# Fitting a helical minibinder to EspC

How can a small protein cover a long, greasy stretch of helix while also accommodating the charges along its edge? That was the problem posed by this site on EspC, an excreted virulence factor from Saccharopolyspora, where leucines and aromatic rings lay beside acidic side chains.

Target sequence: MAPPNGEGIKTALDAMHTDAALWREQAEAMNGPKQAVEAARINDADRFYFSDELGLDDTLEELRTAIGDLLGQGQQYFNKIADDLTAAAEQYQADDDAAVHELNNLLGEHP

The starting binder had 64 residues and met the target with two helices: MSERERKLAEAKRREREFVVEARAFRRDLRERGDEVSMGEALRRIDRPLRLLAAFNDAVDAYNA

In silico complex, binder last:
């Protein structure tokens, strides 16, 4: 809810910044899965029993690349959402400040 | 069949499951339409990763 008064507007702006921070946190959370996929290839000491019969090595490498690329795209996507929310909050603040400024100008005369 | 042979057969079964799923995932990703959301695409990585983990667990059991 974005109430019309100054206190309610501040609350709405705080919520938008909080939401943006959560989206950035989601982007950062993709680093763990990226590292997990990379690590899964390193320590398979018995891979030679499995590796060539089904194309396991090629399949794993192609999957690692595809998932890594998708996670990177997801990070960019989540950060863009956060950037857009931040920009929207800044525009909302600027519009509110402009309205207050105009009102103050209209009310600025003493009798 | 010895316990070691059973564990190897299980690991090979898990290997096949992983390879089939990984190939399907890559095919679906290449053919992803513009209407598939990024959230949906990211959720789809879970199954090939779960099958990879199951394969690694079976290999670890074989090597134990």
């Amino acid at each position: 809810m974005a109430p019309p008064n100054g206190e309610g507007i501040k609350t709405a702006l705080d919520a938008m910044h909080t939401d943006a921070a959560l989206w950035r946190e989601q982007a950062e959370a993709m680093n763990g899965p990226k590292q997990a996929v990379e690590a899964a290839r390193i320590n398979d000491a018995d891979r030679f029993y499995f590796s060539d019969e089904l194309g396991l090595d090629d399949t794993l490498e192609e999957l690692r690349t595809a998932i890594g690329d998708l996670l990177g795209q997801g990070q960019q996507y989540f950060n863009k959402i956060a950037d857009d929310l931040t920009a929207a909050a800044e525009q909302y603040q600027a519009d509110d400040d402009a309205a207050v400024h105009e009102l103050n100008n209209l009310l600025g005369e003493h009798p | 069949m010895s316990e070691r042979e059973r564990k190897l057969a299980e690991a090979k079964r898990r290997e096949r499951e992983f390879v089939v799923e990984a190939r399907a995932f890559r095919r679906d990703l290449r053919e992803r339409g513009d209407e598939v959301s990024m959230g949906e695409a990211l959720r789809r990585i879970d199954r090939p990763l779960r099958l990879l983990a199951a394969f690694n667990d079976a290999v670890d059991a074989y090597n134990a």

All structures and binding outcomes were computed rather than measured. Each mutant was built from the working design, the best so far, and its edits were discarded unless it did better.

## Mutant 1

The edits were Phe18Val, Val19Ile, Leu42Met and Asn63Lys. Binder Phe18 and Val19 had lain around target Leu56, Leu42 had touched target Met30, Leu70, Leu71 and Phe78, and Asn63 had hydrogen-bonded to target Asp46. Predicted affinity after these edits was reduced.

Lys63 formed a salt bridge with target Asp46, but Val18 only grazed target Leu60, and Met42 kept only target Met30. Lost hydrophobic packing probably outweighed the new charge pair.

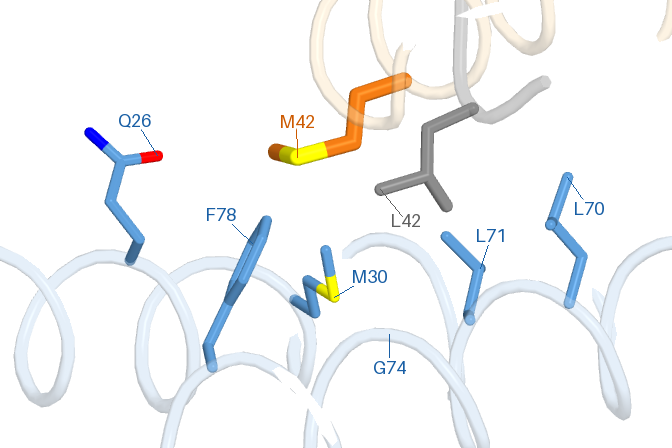
Leu42Met, with the old side chain gray, the new one orange, and target residues including Met30, Leu70, Leu71 and Phe78 blue. Dashes in these pictures mark polar contacts in a single prediction; the text counts only contacts that most of the models share.

## Mutant 2

Arg16Val, Leu42His and Leu49Arg replaced an arginine grazing target Leu54 and leucines resting on target Leu71 and Val37, among others. Against the working design, this mutant likely lost heavily on predicted binding.

No reliable complex emerged. Polar side chains were probably costly to bury where the leucines had been.

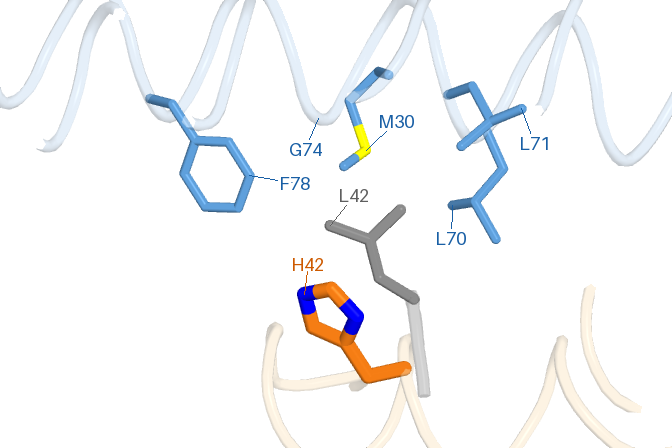
Leu42His, overlaid on the earlier pose, near target Met30, Leu70, Leu71 and Phe78.

## Mutant 3

Lys12Pro, Phe18Val, Arg26His and Tyr62Ser altered contacts with target Phe50, Leu60, Glu62 and Tyr49, respectively. Together they greatly weakened predicted affinity.

The binder could not be placed with confidence. Proline may have disrupted the first helix, and Phe18 was again shortened, but neither effect was isolated.

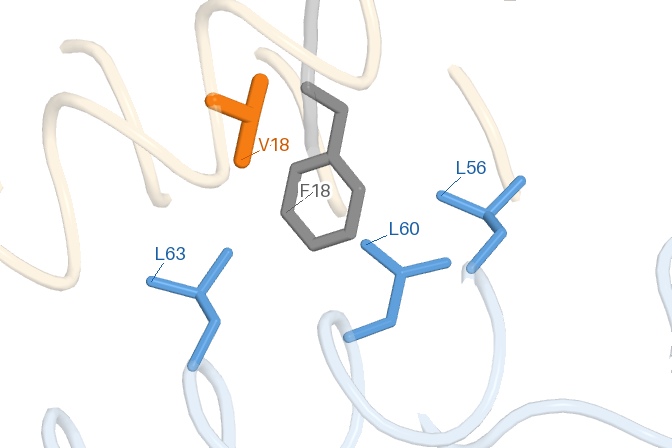
Phe18Val beside target Leu56, Leu60 and Leu63.

## Mutant 4

Lys12Trp and Arg16Phe put rings near target Phe50 and Leu54, while Phe25Val removed one from target Leu63 and Ile67. This mutant was expected to show much weaker binding than the working design.

Its pose was uncertain. Possibly the added rings could not make up for the packing of binder Phe25.

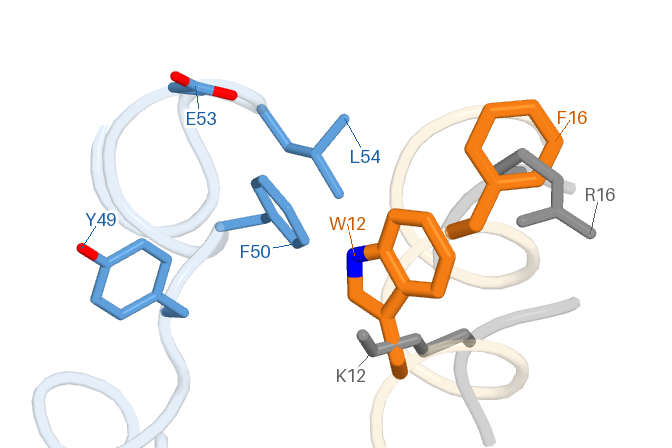
Lys12Trp and Arg16Phe near target Tyr49, Phe50, Glu53 and Leu54.

## Mutant 5

Arg16Ala and Arg32Tyr replaced arginines that scarcely reached the target, and Val19Thr changed a residue lying on target Leu56 and Thr59. These edits yielded a far looser binder in the prediction.

There were no dependable contacts to inspect. A hydroxyl at binder position 19 may have suited its greasy neighbour poorly.

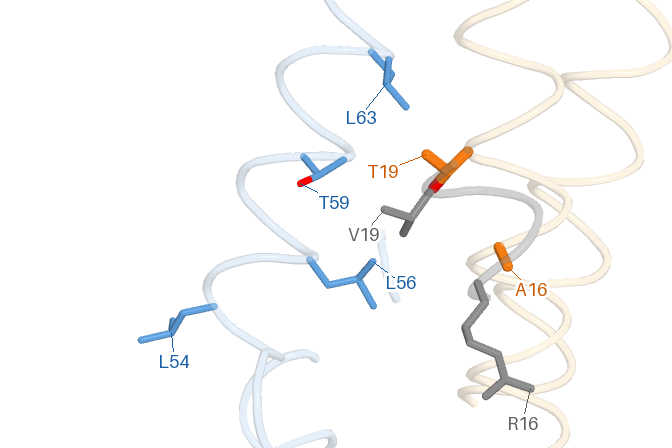
Val19Thr and Arg16Ala near target Leu54, Leu56, Thr59 and Leu63.

## Mutant 6

Val59Ala, Tyr62Phe and Asn63Leu changed the end of the second helix, which had touched target Phe50, Tyr49 and Asp46. Following these edits, the binder was predicted to bind about as strongly as before, so they were not kept.

Ala59 added target Asp46, Phe62 added target Phe50, and Leu63 traded its hydrogen bond for packing against target Ala45, Asp46 and Tyr49. Gains and losses apparently balanced.

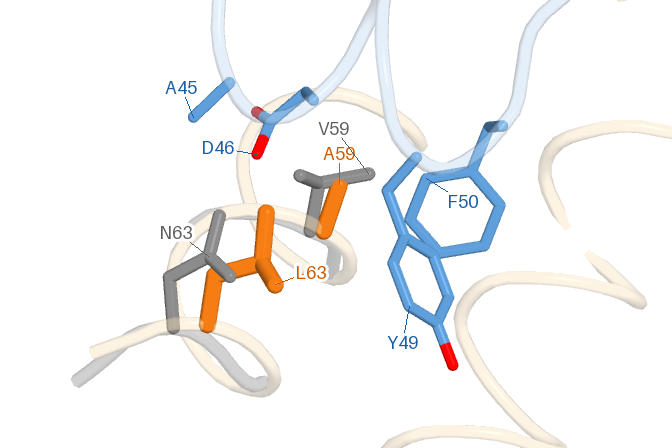
Asn63Leu and Val59Ala near target Ala45, Asp46, Tyr49 and Phe50, with the old binder overlaid on the new pose.

## Mutant 7

The edits were Glu15Ile, Ala22Glu, Arg23Ser and Arg26Lys. Binder Glu15 had lain by target Phe50 and Ala22 against target Leu63, while the arginines bonded to the target's Leu54 backbone and Glu62. Computed affinity afterwards was sharply reduced.

No convincing pose was found. Pressing a carboxylate against target Leu63 was one plausible cause.

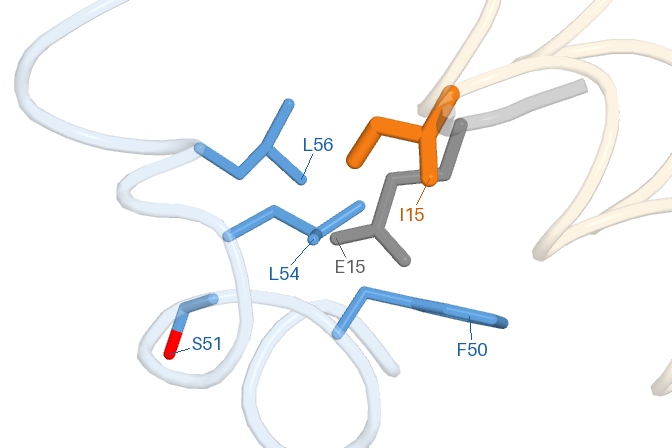
Glu15Ile, overlaid on the earlier pose, near target Phe50, Leu54 and Leu56.

## Mutant 8

Ala22Gly, Arg23Lys and Leu29Phe changed the partners of the target's Leu63, Leu54 backbone and Ala66. Against the working design, this mutant likely lost on modelled binding.

All three new residues made only glancing contact, and the backbone hydrogen bond disappeared. The middle of the first helix probably fitted less snugly.

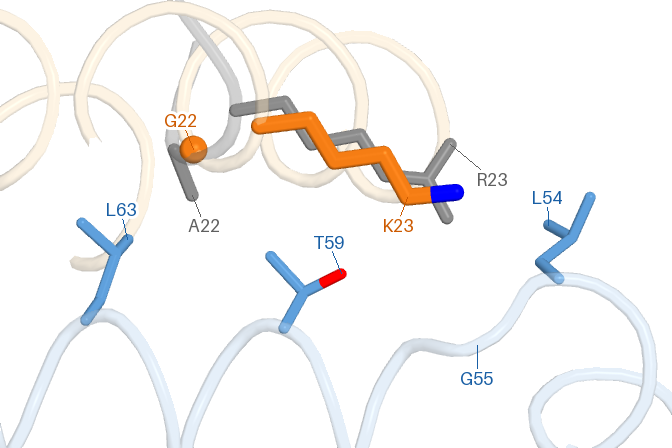
Arg23Lys and Ala22Gly near target Leu54, Thr59 and Leu63.

## Mutant 9

The edits were Glu15Gly, Arg26Met, Leu52Phe and Val59Ala. Binder Glu15 had touched target Phe50, Leu54 and Leu56, Arg26 had paired with target Glu62, and Leu52 and Val59 had met target Leu60 and Phe50. The set improved predicted affinity and entered the working design.

Met26 lost the salt bridge but lay along target Glu62, Leu63 and Ala66, while Phe52 added target Ala40 and Ile42. Gly15 made little contact, but it removed a charge from hydrophobic surroundings. Broader nonpolar coverage probably helped, though no single edit could be credited.

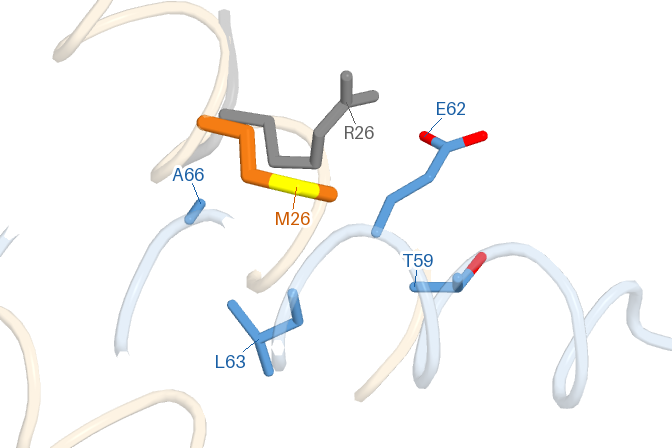
Arg26Met beside target Thr59, Glu62, Leu63 and Ala66.

## Mutant 10

Lys12Thr replaced a lysine touching target Phe50 and paired with target Glu53, while Pro48Leu and Tyr62Phe changed residues on target Leu63 and Phe50. This mutant was expected to show stronger binding than the working design, and replaced it.

Thr12 made little contact, Leu48 kept target Leu63, and Phe62 met both target Tyr49 and Phe50. The contacts did not clearly explain the gain; removing proline may have steadied the second helix.

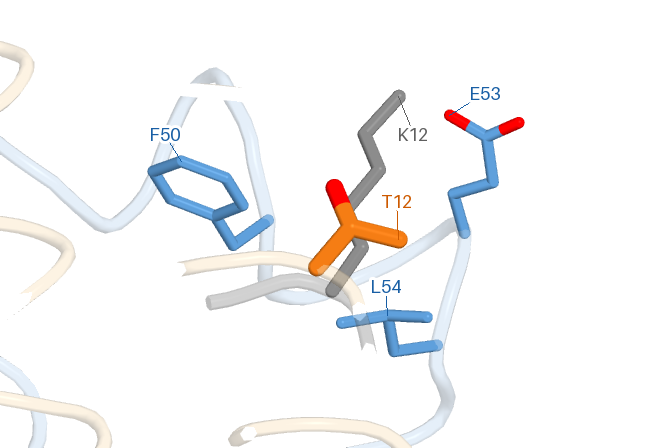
Lys12Thr near target Phe50, Glu53 and Leu54.

## Mutant 11

Arg23Thr and Asp60Glu changed residues hydrogen-bonded to target Thr59 and Asn43, and Ala41Val enlarged one grazing target Leu70. These edits yielded a much looser binder in the calculation.

The complex was too uncertain to interpret. Hydrogen bonds depend on reach, so altered side-chain lengths may have broken them.

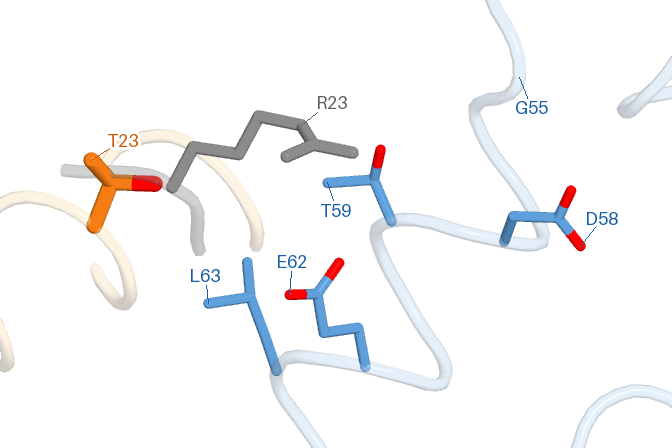
Arg23Thr near target Asp58, Thr59 and Glu62.

## Mutant 12

The edits were Leu29Ile, Ile45Val and Asn63Leu. Binder Leu29 had touched target Leu70, Ile45 had spanned target Ile67 and Leu71, and Asn63 had bonded to target Asp46. Following these edits, the binder was predicted to bind far more weakly.

Ile29 kept its partner, Val45 lost target Leu71, and binder Asn56 lost a hydrogen bond. Leu63 packed as in the neutral mutant 6, which cast more suspicion on Val45, although the contacts hardly explained so large a drop.

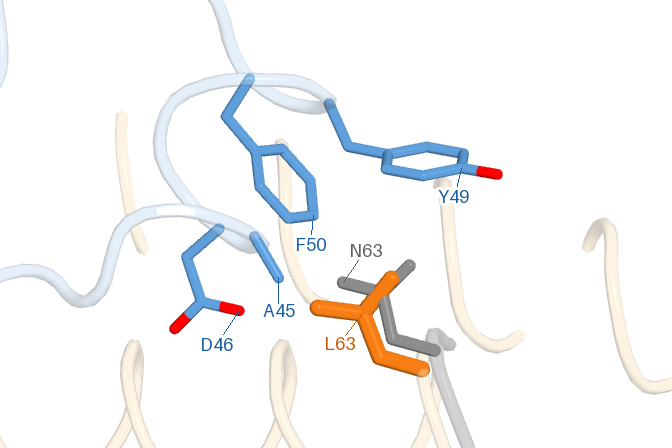
Asn63Leu beside target Ala45, Asp46, Tyr49 and Phe50.

## Mutant 13

Gly15Tyr and Arg16Glu changed residues skimming target Leu54, Arg23Leu replaced the partner of target Thr59, and Ile45Val shortened that of target Ile67 and Leu71. Predicted affinity after these edits was greatly reduced.

No trustworthy pose resulted. Val45 was again a suspect, as was adding an acid near an already acidic site.

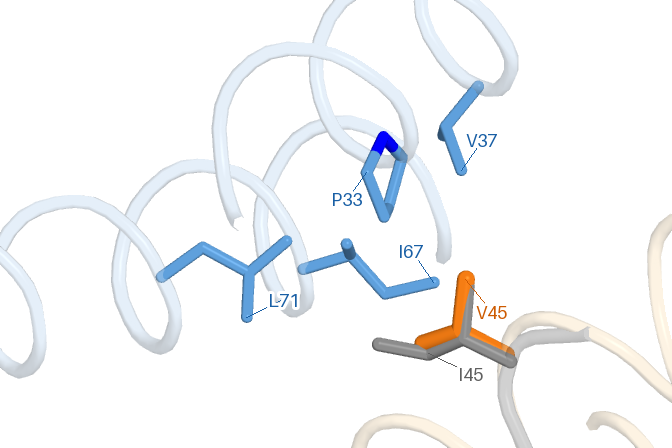
Ile45Val, overlaid on the earlier pose, near target Pro33, Val37, Ile67 and Leu71.

## Mutant 14

Ala22Gly and Phe25Ala trimmed residues on target Leu63 and Ile67, while Met38Gln changed one on target Met30, Leu70 and Phe78. Against the working design, this mutant likely lost by a wide margin on computed binding.

Its placement was unresolved. Every edit reduced hydrophobic surface, which probably left too little to bury.

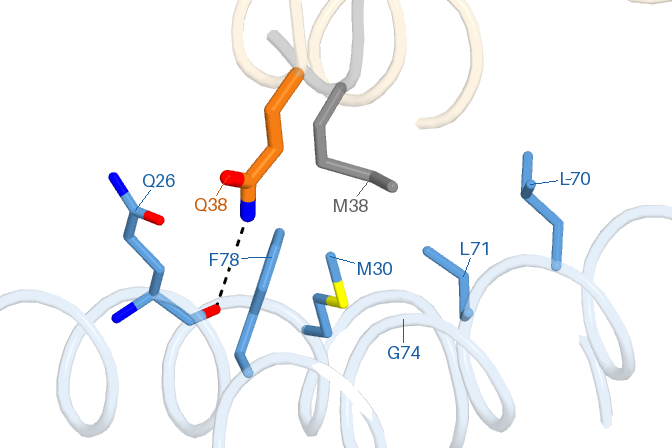
Met38Gln near target Met30, Leu70, Gly74 and Phe78.

## Mutant 15

The edits were Leu8Arg, Met38Tyr and Asn56Val. Binder Leu8 had touched target Phe50, Met38 had sat among target Met30, Leu70 and Phe78, and Asn56 had bonded to the target's Arg41 backbone. The set improved predicted affinity and was carried forward.

Arg8 and Tyr38 preserved the packing and added hydrogen bonds to the target backbone at Tyr49 and Gly74, respectively. Together these probably outweighed the bond that Val56 gave up.

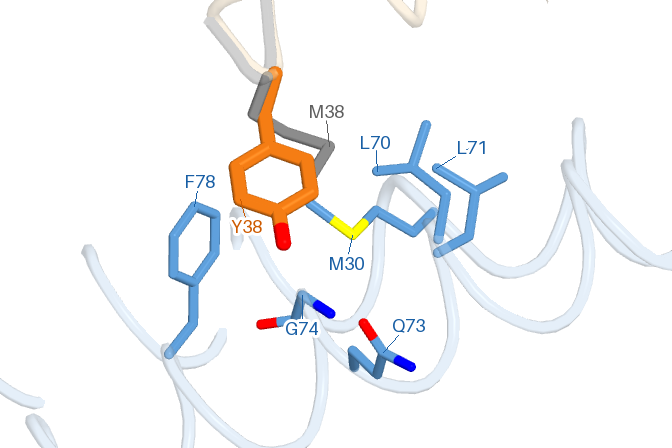
Met38Tyr among target Met30, Leu70, Gly74 and Phe78.

## Mutant 16

Arg16Leu, Phe25Ile, Tyr38Phe and Phe62Ile altered contacts with target Leu54, Ile67, Gly74 and the Tyr49–Phe50 pair, respectively. This mutant was expected to show far weaker binding than the working design.

No reliable arrangement emerged. Losing two rings and the hydroxyl of binder Tyr38 could each have contributed.

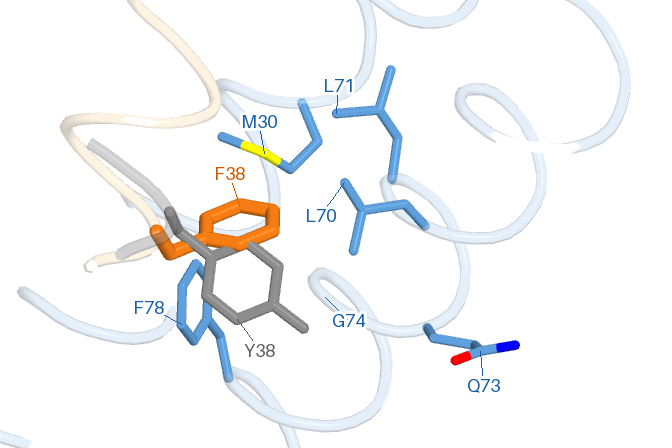
Tyr38Phe among target Met30, Leu70, Gly74 and Phe78.

## Mutant 17

Arg8Met replaced the partner of the target's Tyr49 backbone, Arg23Met that of target Thr59 and Glu62, and Leu42Pro that of target Pro33 and Leu71. These edits yielded a much looser binder as modelled.

The pose was doubtful. Methionine cannot reproduce arginine's polar bonds, and proline may have distorted the second helix.

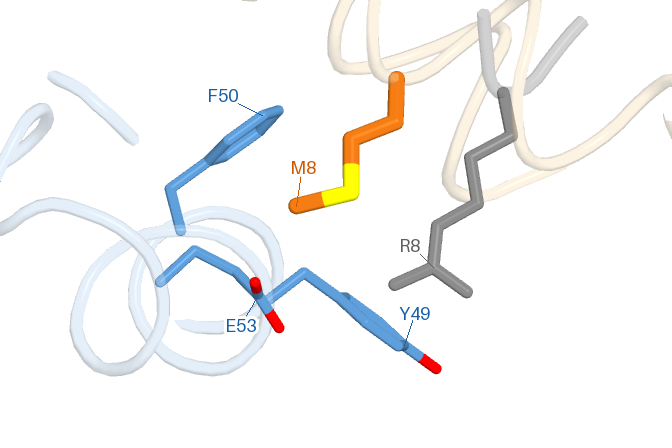
Arg8Met near target Tyr49, Phe50 and Glu53.

## Mutant 18

The edits were Ala11Ile, Leu49Ile, Phe55Val and Asp60Lys. Binder Ala11 and Phe55 had touched target Phe50, Leu49 had met target Ala36 and Val37, and Asp60 had bonded to target Asn43. Following these edits, the binder was predicted to bind far more weakly.

Both isoleucines kept their partners, but Val55 only brushed target Leu56 and Lys60 found no lasting contact. Binder Arg8 and Tyr38 also lost their hydrogen bonds, suggesting a disturbance along the whole interface.

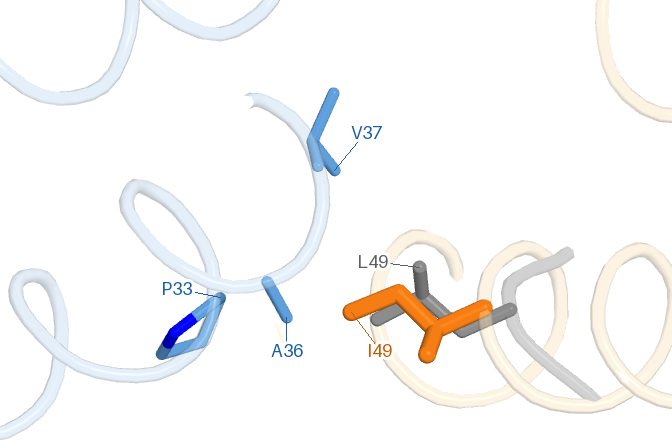
Leu49Ile near target Pro33, Ala36 and Val37.

## The resulting design

The best design was mutant 15, which included the edits of mutants 9 and 10 and was predicted to bind far better than the start.

Final sequence: MSERERKRAEATRRGREFVVEARAFMRDLRERGDEVSYGEALRRIDRLLRLFAAFVDAADAFNA

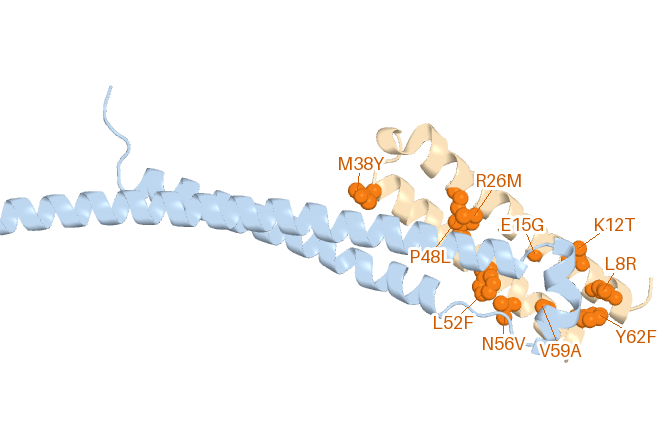
The final complex, with the target pale blue, the binder pale orange and side chains that differ from the start as orange spheres.

## What this target wants

The predictions favored a continuous hydrophobic face, although the grouped edits left each position's role an inference. Binder Phe18, Val19, Ala22, Phe25, Met26 and Leu48 covered the target from Leu56 to Ile67. Binder Leu42, Ile45, Leu49 and Phe52 extended that coverage to target Leu71, Val37 and Ile42, while binder Phe55 and Phe62 set rings against target Phe50.

Polar groups were favored where they had specific partners: binder Arg8 and Tyr38 with the target backbone, Arg23 with target Thr59 and Glu62, and Asp60 with target Asn43. Small residues sufficed at binder positions 12, 15 and 59.

The predictions generally went against shrinking the binder's phenylalanines or Ile45, putting polar groups on its hydrophobic face, replacing its Arg23, or introducing proline into either helix.